User: The target is a bacterial thioredoxin-like fold domain-containing protein.

Target sequence: MSAGVEILIIESVEPCEQCLRAREVARLVAEKYDGVTVRVISVLDEEADRFGVVMTPTVVVNGVIISVRRAPDPERLERLVRQRLGGVGQ

Starting antibody Fv, with heavy (HC) and light (LC) chains each numbered sequentially: VH: QVQLVQSGAEVKKPGSSVKVSCKASGGTFIEYIISWVRQAPGQGLEWMGGILPIAEFVNYAQKFQGRVTITADESTSTAYMELSSLRSEDTAVYYCARGFKSEYPGTLAYWGRGTLVTVSS VL: DIQMTQSPSTLSASVGDRVTITCRASEGIYDNFAWYQQKPGKAPKLLIYKADTLESGVPSRFSGSRSGTEFTLTISSLQPDDFATYYCQQSRGGYSTFGGGTKVEIK

A model of the two together, with the target as the first chain:
Amino acid sequence: MSAGVEILIIESVEPCEQCLRAREVARLVAEKYDGVTVRVISVLDEEADRFGVVMTPTVVVNGVIISVRRAPDPERLERLVRQRLGGVGQ
Amino acid sequence: QVQLVQSGAEVKKPGSSVKVSCKASGGTFIEYIISWVRQAPGQGLEWMGGILPIAEFVNYAQKFQGRVTITADESTSTAYMELSSLRSEDTAVYYCARGFKSEYPGTLAYWGRGTLVTVSS
Amino acid sequence: DIQMTQSPSTLSASVGDRVTITCRASEGIYDNFAWYQQKPGKAPKLLIYKADTLESGVPSRFSGSRSGTEFTLTISSLQPDDFATYYCQQSRGGYSTFGGGTKVEIK
């Protein structure tokens, strides 16, 4: 099975402006690199609760919370993803 | 191995500020929540706030909003808690604690030894 | 803020007794819940996280459970080392709240 990087976006039931921005930032990064997936869940999903976060958007990269209450900076998200692709792909 | 080393005890006058440090080792510093918890003599535990450096996210208990500032310095792997406008009621042991990296990151798995701050005239 | 109502505040027991300590959350927190033990002059020590998962090195006589918003710490057979103060903690929502504590004393 190909190991990679998952970008998980936890958003409000009705996606906020920052939630939509987070989706776009994640999509652009995922388009640049093989092995990157984006998944979006609701803050109401049971899976979201184990991160203990109700502030949206929350962005998680391979289980590590990297942004809370705002979309991540695009250059920073890309750097973190590349770093994890290097660790995972090796 | 995780280790949280706090700065030493302080005696402060009312109206002043105190800044307590917490140097963390073990793991990637910026990926963990560092929380601050205080305990007045004979009293229970009181959460003050926490910082997740990688997310540039800091949160404070409502009671301390406006008086507490929590910061982190990645280059030294050190978190700081500064409490201003000190009163005698702020006399307490101040702990830093570190959570898990992934799931349940607010769980306080590792604790510093505590820093006694005494506020007296 | 989510309130954690912990009871009892003080509990007198003998070695060998079954001890039960309860915390109730004011709203749903799922499994964002932990139990801590604190002895005088020491920092708290994590006992249980995820409501029912024992931290490494914690004796099996300790157990945790959840029913809705009610959480229970049980010590099946109290030992001399277990006389201490116990705190519950919720950590949902980027905030944390401790219960008021339960001091377990020798009867």
């Amino acid at each position: 099975m190909s190991a990679g990087v998952e970008i998980l976006i936890i958003e409000s039931v009705e996606p906020c402006e920052q939630c939509l921005r987070a989706r776009e930032v994640a999509r652009l990064v995922a388009e640049k690199y093989d092995g990157v997936t984006v998944r979006v869940i609701s803050v109401l999903d049971e899976e979201a609760d184990r991160f203990g976060v109700v502030m949206t958007p929350t962005v998680v990269v391979n289980g590590v919370i990297i942004s809370v209450r705002r979309a991540p900076d695009p250059e920073r998200l890309e750097r973190l993803v590349r770093q994890r692709l290097g660790g995972v792909g090796q | 191995q995780v280790q949280l080393v706090q700065s030493g005890a302080e005696v402060k006058k009312p109206g002043s500020s105190v800044k307590v440090s917490c140097k963390a080792s073990g793991g990637t510093f910026i990926e963990y929540i560092i929380s601050w918890v205080r305990q007045a003599p004979g009293q229970g535990l009181e959460w003050m706030g926490g910082i997740l450096p990688i997310a540039e996210f800091v949160n404070y208990a409502q009671k301390f909003q406006g008086r507490v500032t929590i910061t982190a310095d990645e280059s030294t792997s050190t978190a700081y808690m500064e409490l201003s406008s000190l009163r005698s009621e702020d006399t307490a042991v101040y702990y830093c604690a570190r959570g898990f990296k992934s799931e349940y990151p607010g769980t306080l798995a590792y604790w510093g030894r505590g820093t006694l701050v005494t506020v007296s005239s | 803020d989510i309130q954690m109502t912990q009871s009892p505040s003080t509990l007198s027991a003998s070695v060998g007794d079954r001890v039960t300590i309860t915390c109730r959350a004011s709203e749903g927190i799922y499994d964002n819940f932990a139990w801590y033990q604190q002895k005088p002059g020491k920092a708290p020590k994590l006992l249980i996280y995820k409501a029912d998962t024992l931290e490494s090195g914690v004796p099996s006589r300790f157990s945790g459970s959840r029913s809705g918003t009610e959480f229970t710490l049980t010590i099946s057979s109290l030992q001399p080392d277990d006389f201490a103060t116990y705190y519950c903690q919720q950590s949902r929502g980027g905030y944390s709240t401790f219960g008021g504590g339960t001091k377990v004393e020798i009867k």

Reply: Every structure and outcome discussed here is a computed prediction, not a measurement.

User: In the first trial, do LC Y30A and LC R92E make this a weaker binder?

Reply: Yes, it is predicted to be far weaker. LC Y30 rests against target D49, whereas alanine makes no lasting contact. LC R92 only grazes target D49, G52 and V54, and its replacement packs against V54. Losing the D49 contact could hurt, as could putting a negative charge near that aspartate, but the paired mutations hide which matters. The starting Fv remains the best design so far.

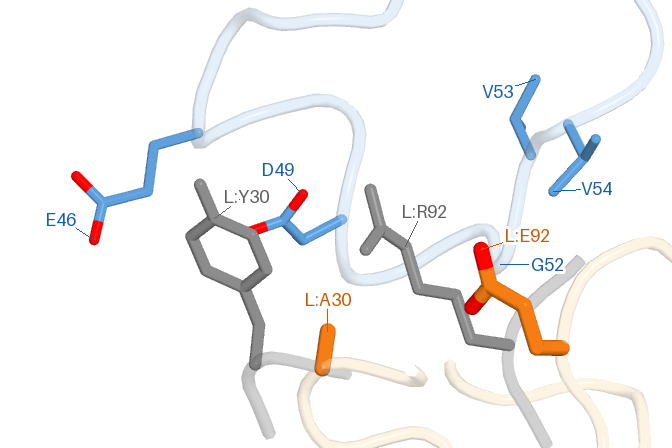
LC Y30A and R92E near target D49, G52 and V54, with old side chains in gray, new ones in orange and target residues in blue. These views use one predicted model apiece and draw its polar contacts as dashes; the text goes by what most predictions agree on, which may be fewer bonds.

User: Do HC E31Y and HC F57L make it bind better?

Reply: No, predicted binding is far worse, and the variant has no reliable pose. HC E31 touches target V64 and forms a salt bridge with R84, which tyrosine cannot reproduce. HC F57 lies against target M55 and V68, where leucine offers less surface. Either change could be responsible.

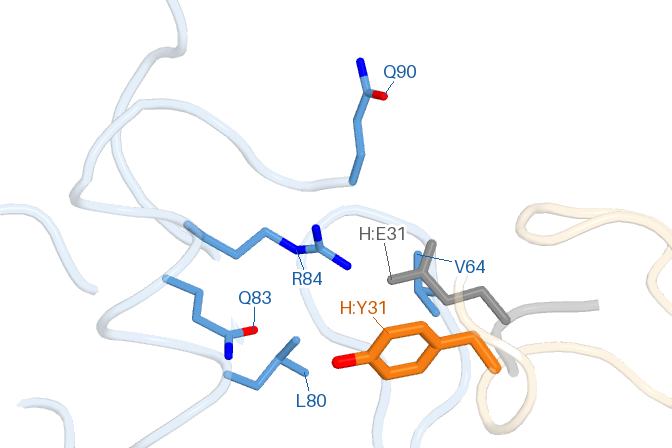
HC E31Y with target V64, L80 and R84.

User: Do HC A55S and LC G94K compromise recognition?

Reply: Yes, predicted recognition suffers badly, with no dependable placement on the target. HC A55 sits against target I66 and S67, and LC G94 makes a backbone hydrogen bond with target G52. A hydroxyl may suit the first site poorly, or lysine may disturb the loop at the second.

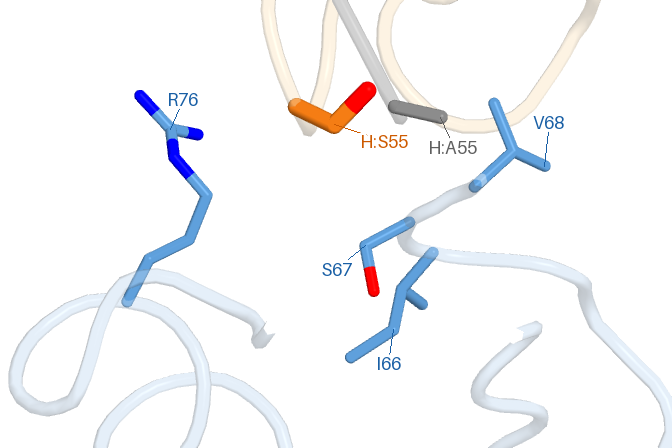
HC A55S with target I66, S67 and V68.

User: What affinity change is expected for HC L52Y with LC R92E?

Reply: A large predicted decrease, again without a trustworthy pose. HC L52 packs against I65 on a target strand, where tyrosine may be too bulky. However, LC R92E also replaces the arginine that skims target D49, G52 and V54, and it appeared in the first setback too, so neither mutation can be singled out.

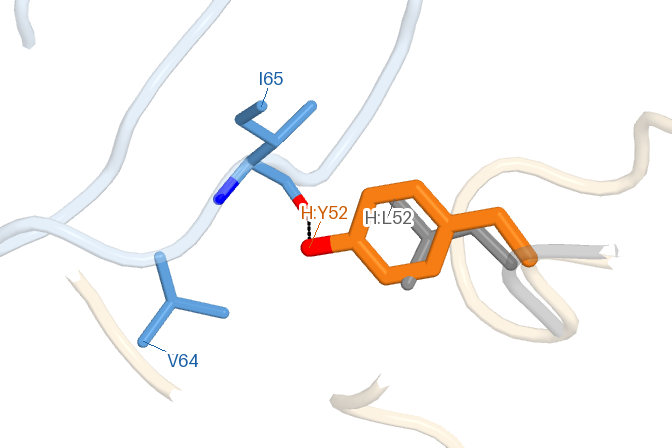
HC L52Y with target V64 and I65.

User: After HC I54N, does it bind more or less avidly?

Reply: Much less avidly, according to the prediction. In CDR-H2, I54 packs against target I66 and L80 while its backbone hydrogen-bonds to R76. Asparagine keeps that bond and adds others to target R76 and the I65 backbone, and HC A55 gains contact with target V68. Yet the packing on I66 and L80 disappears. The likely lesson is that extra hydrogen bonds cannot compensate for uncovering this hydrophobic patch.

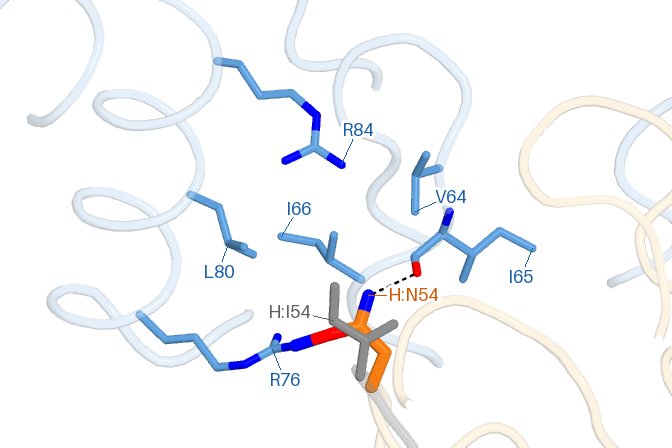
HC I54N with target I65, I66, R76 and L80.

User: What happens to binding with HC A55Y?

Reply: Predicted binding gets far weaker, and no convincing pose emerges. Alanine's methyl group fits against target I66 and S67. That close approach to the strand probably leaves no room for an aromatic ring.

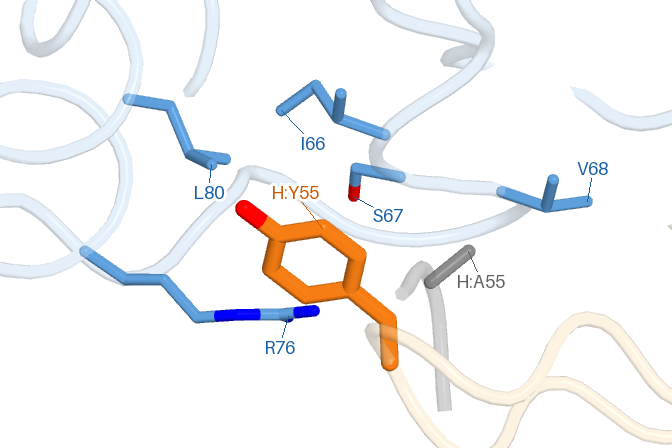
HC A55Y laid onto the earlier design's pose, with target I66, S67 and V68.

User: Does HC P53A weaken binding?

Reply: No, the two are predicted to be about equivalent. The proline only brushes target R76, and alanine has no persistent contact, so there seems little to lose. The starting Fv is still the best design so far.

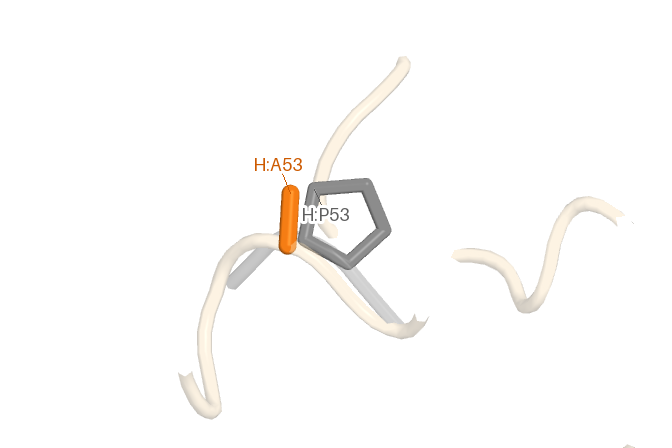
HC P53A, with no target residue close enough to be drawn.

User: Do HC L52R and HC I54L improve binding?

Reply: No, the pair is predicted to bind worse. HC L52's packing on target I65 gives way to an arginine that merely skims F51, V53, I65 and V68, all nonpolar neighbours for a charged group. Leucine at HC 54 retains target I66 and the bond to R76 but loses L80. HC S102 gains a hydrogen bond to the target G63 backbone, apparently too little to offset the poorer packing.

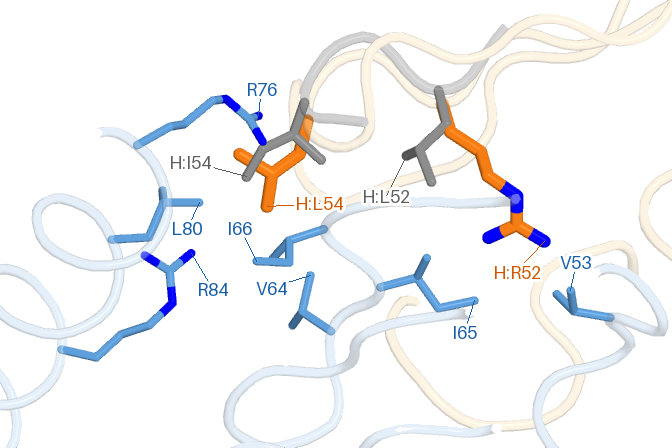
HC L52R and I54L with target V53, I65, I66 and L80.

User: Is recognition compromised by HC I54V and HC F57L?

Reply: Yes, predicted recognition declines. Valine preserves isoleucine's contacts with target I66, L80 and R76, while leucine at HC 57 keeps target V68 but loses M55. That lost contact is a plausible cause, although valine's smaller size could also contribute.

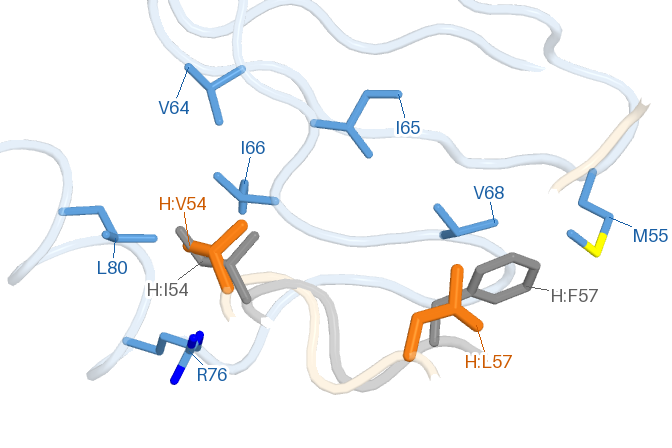
HC I54V and F57L with target M55, I66, V68 and L80.

User: What is the expected affinity change for HC K101Q with HC S102R?

Reply: A predicted increase. In CDR-H3, glutamine rests on target V64 just as lysine did. HC S102 hardly reaches target F51 and G63, whereas arginine packs against G63 and hydrogen-bonds to the N62 backbone. Its reach to this target loop probably helps, though the glutamine may share the credit. Both mutations carry forward into the best design so far.

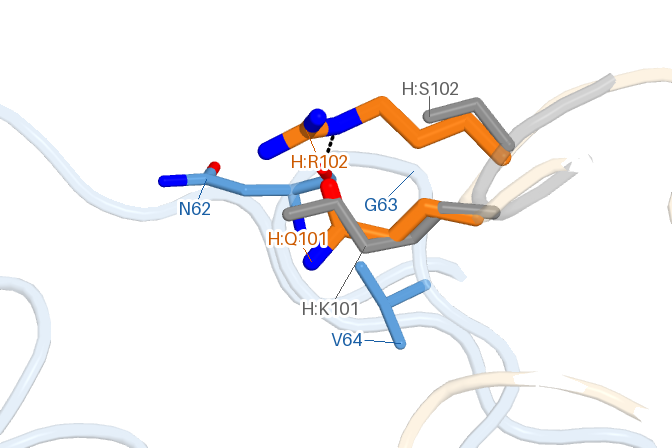
HC K101Q and S102R with target N62, G63 and V64.

User: With LC R92Y and LC G93V added, does it bind more or less avidly?

Reply: More avidly, the prediction suggests. In CDR-L3, R92 only grazes target D49 and G52, but tyrosine settles against G52 and V54. Valine keeps glycine's backbone hydrogen bond with target G52 and adds packing on G52 and V53. HC Y104 also gains contact with target D49.

Two hydrogen bonds are lost, from LC N32 to the target D49 backbone and from LC G94 to target G52. Better coverage of this largely nonpolar loop seems to outweigh them, and both mutations are kept.

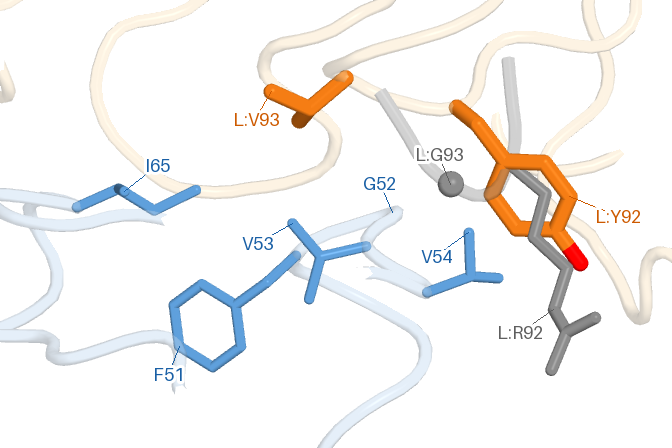
LC R92Y and G93V with target G52, V53 and V54, the old binder laid onto the new pose.

User: What happens if we go with HC F57Y?

Reply: Binding is predicted to weaken. Tyrosine keeps phenylalanine's contacts with target M55 and V68 and adds R69. Elsewhere, HC E103 gains a salt bridge with target R50, while LC V93 stops packing on target G52. These contacts do not clearly explain the decline. Phenylalanine stays.

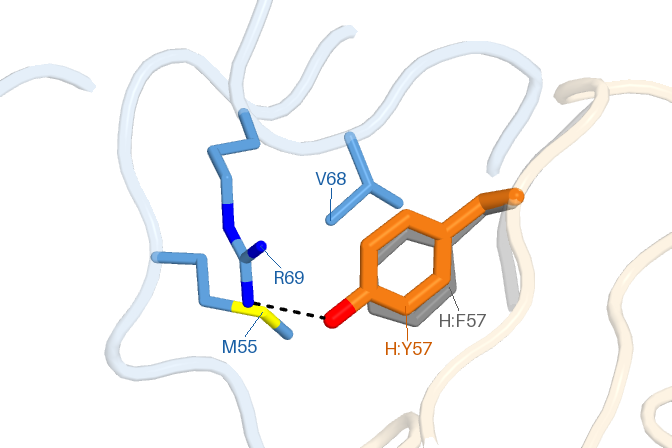
HC F57Y with target M55, V68 and R69.

User: Do HC L52W and HC Y104W make it a weaker binder?

Reply: Yes, far weaker by prediction, with no credible pose. HC L52 fits against target I65, while HC Y104 lies on target D49 and R50 and makes a backbone hydrogen bond with R50. Tryptophan could crowd either site, so neither mutation is kept.

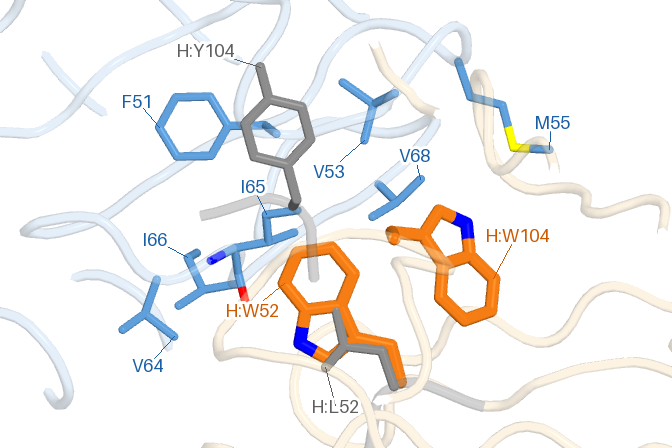
HC L52W and Y104W laid onto the earlier design's pose, with target F51, V53 and I65.

User: Does LC Y30S make it bind better?

Reply: Yes, predicted binding goes up. Tyrosine packs against target D49, whereas serine hydrogen-bonds to it. A short hydroxyl side chain appears to suit this acidic residue better than a ring does. The alanine tried earlier could offer no such bond, though it came with another mutation. Serine joins the best design so far.

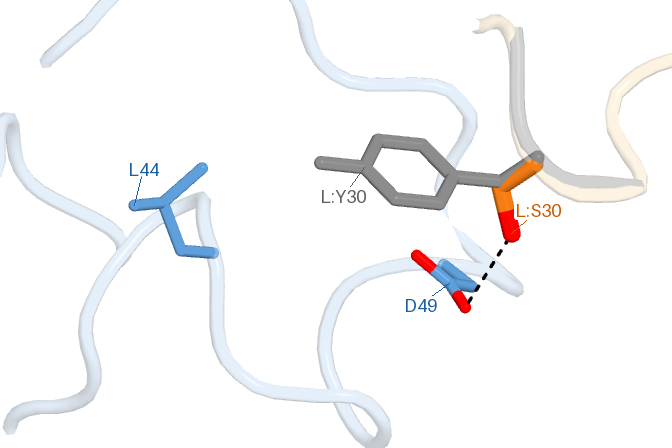
LC Y30S with target L44 and D49.

User: Does HC R102K compromise recognition?

Reply: No, predicted recognition is essentially unaffected. Both residues hydrogen-bond to the target N62 backbone and pack against G63 and V64, suggesting that either long, basic side chain serves. Arginine is retained.

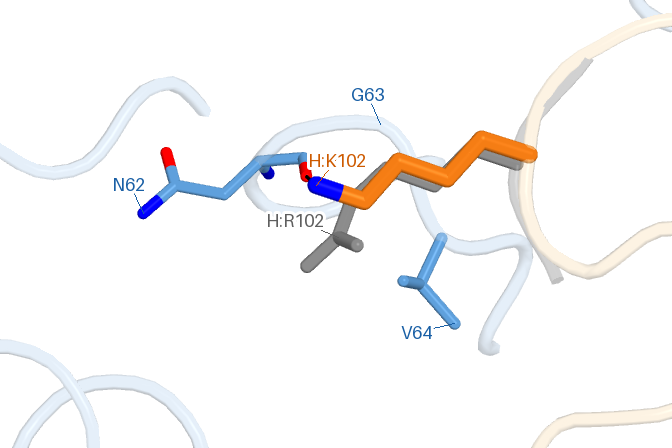
HC R102K with target N62, G63 and V64.

User: Which design is best overall?

Reply: The one carrying HC K101Q and S102R with LC Y30S, R92Y and G93V. It is predicted to bind far better than the starting Fv, and its modelled interface is confident.

Final sequence: VH: QVQLVQSGAEVKKPGSSVKVSCKASGGTFIEYIISWVRQAPGQGLEWMGGILPIAEFVNYAQKFQGRVTITADESTSTAYMELSSLRSEDTAVYYCARGFQREYPGTLAYWGRGTLVTVSS VL: DIQMTQSPSTLSASVGDRVTITCRASEGISDNFAWYQQKPGKAPKLLIYKADTLESGVPSRFSGSRSGTEFTLTISSLQPDDFATYYCQQSYVGYSTFGGGTKVEIK

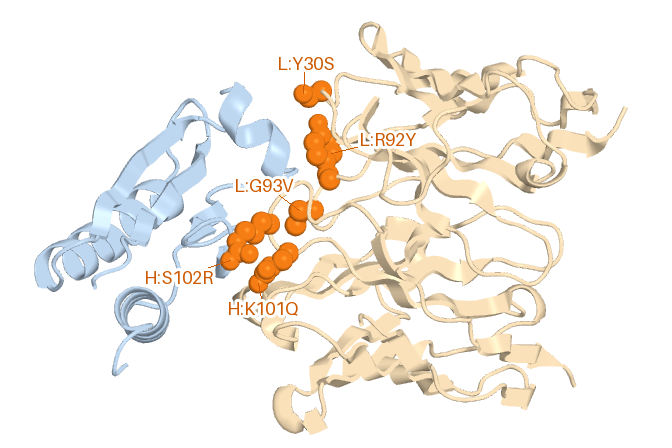
The whole final complex, with the target in pale blue, the binder in pale orange and side chains that differ from the start as orange spheres.

User: What does this target want from a binder?

Reply: The predictions favor a close, nonpolar fit from CDR-H2. That means HC L52 on target I65, HC I54 on target I66 and L80, a small HC A55 against target I66 and S67, and HC F57 on target M55, V68 and R69. Beside this patch, the final model has acidic HC E31 and E56 pairing with target R84 and R76, respectively.

They also favor covering the target's loops. HC Q101 rests on target V64, and arginine or lysine at HC 102 reaches the target N62 backbone. HC E103, Y104 and P105 cover target D49 to F51, while LC Y92 and V93 cover target G52 and V54. Target D49 is best met by a small hydrogen-bond donor at LC 30.

The clearest things to avoid are asparagine at HC 54 and tyrosine at HC 55 or 57. Bulky or charged residues at HC 52 and glutamate at LC 92 also look unfavorable, though they were only tried alongside other mutations.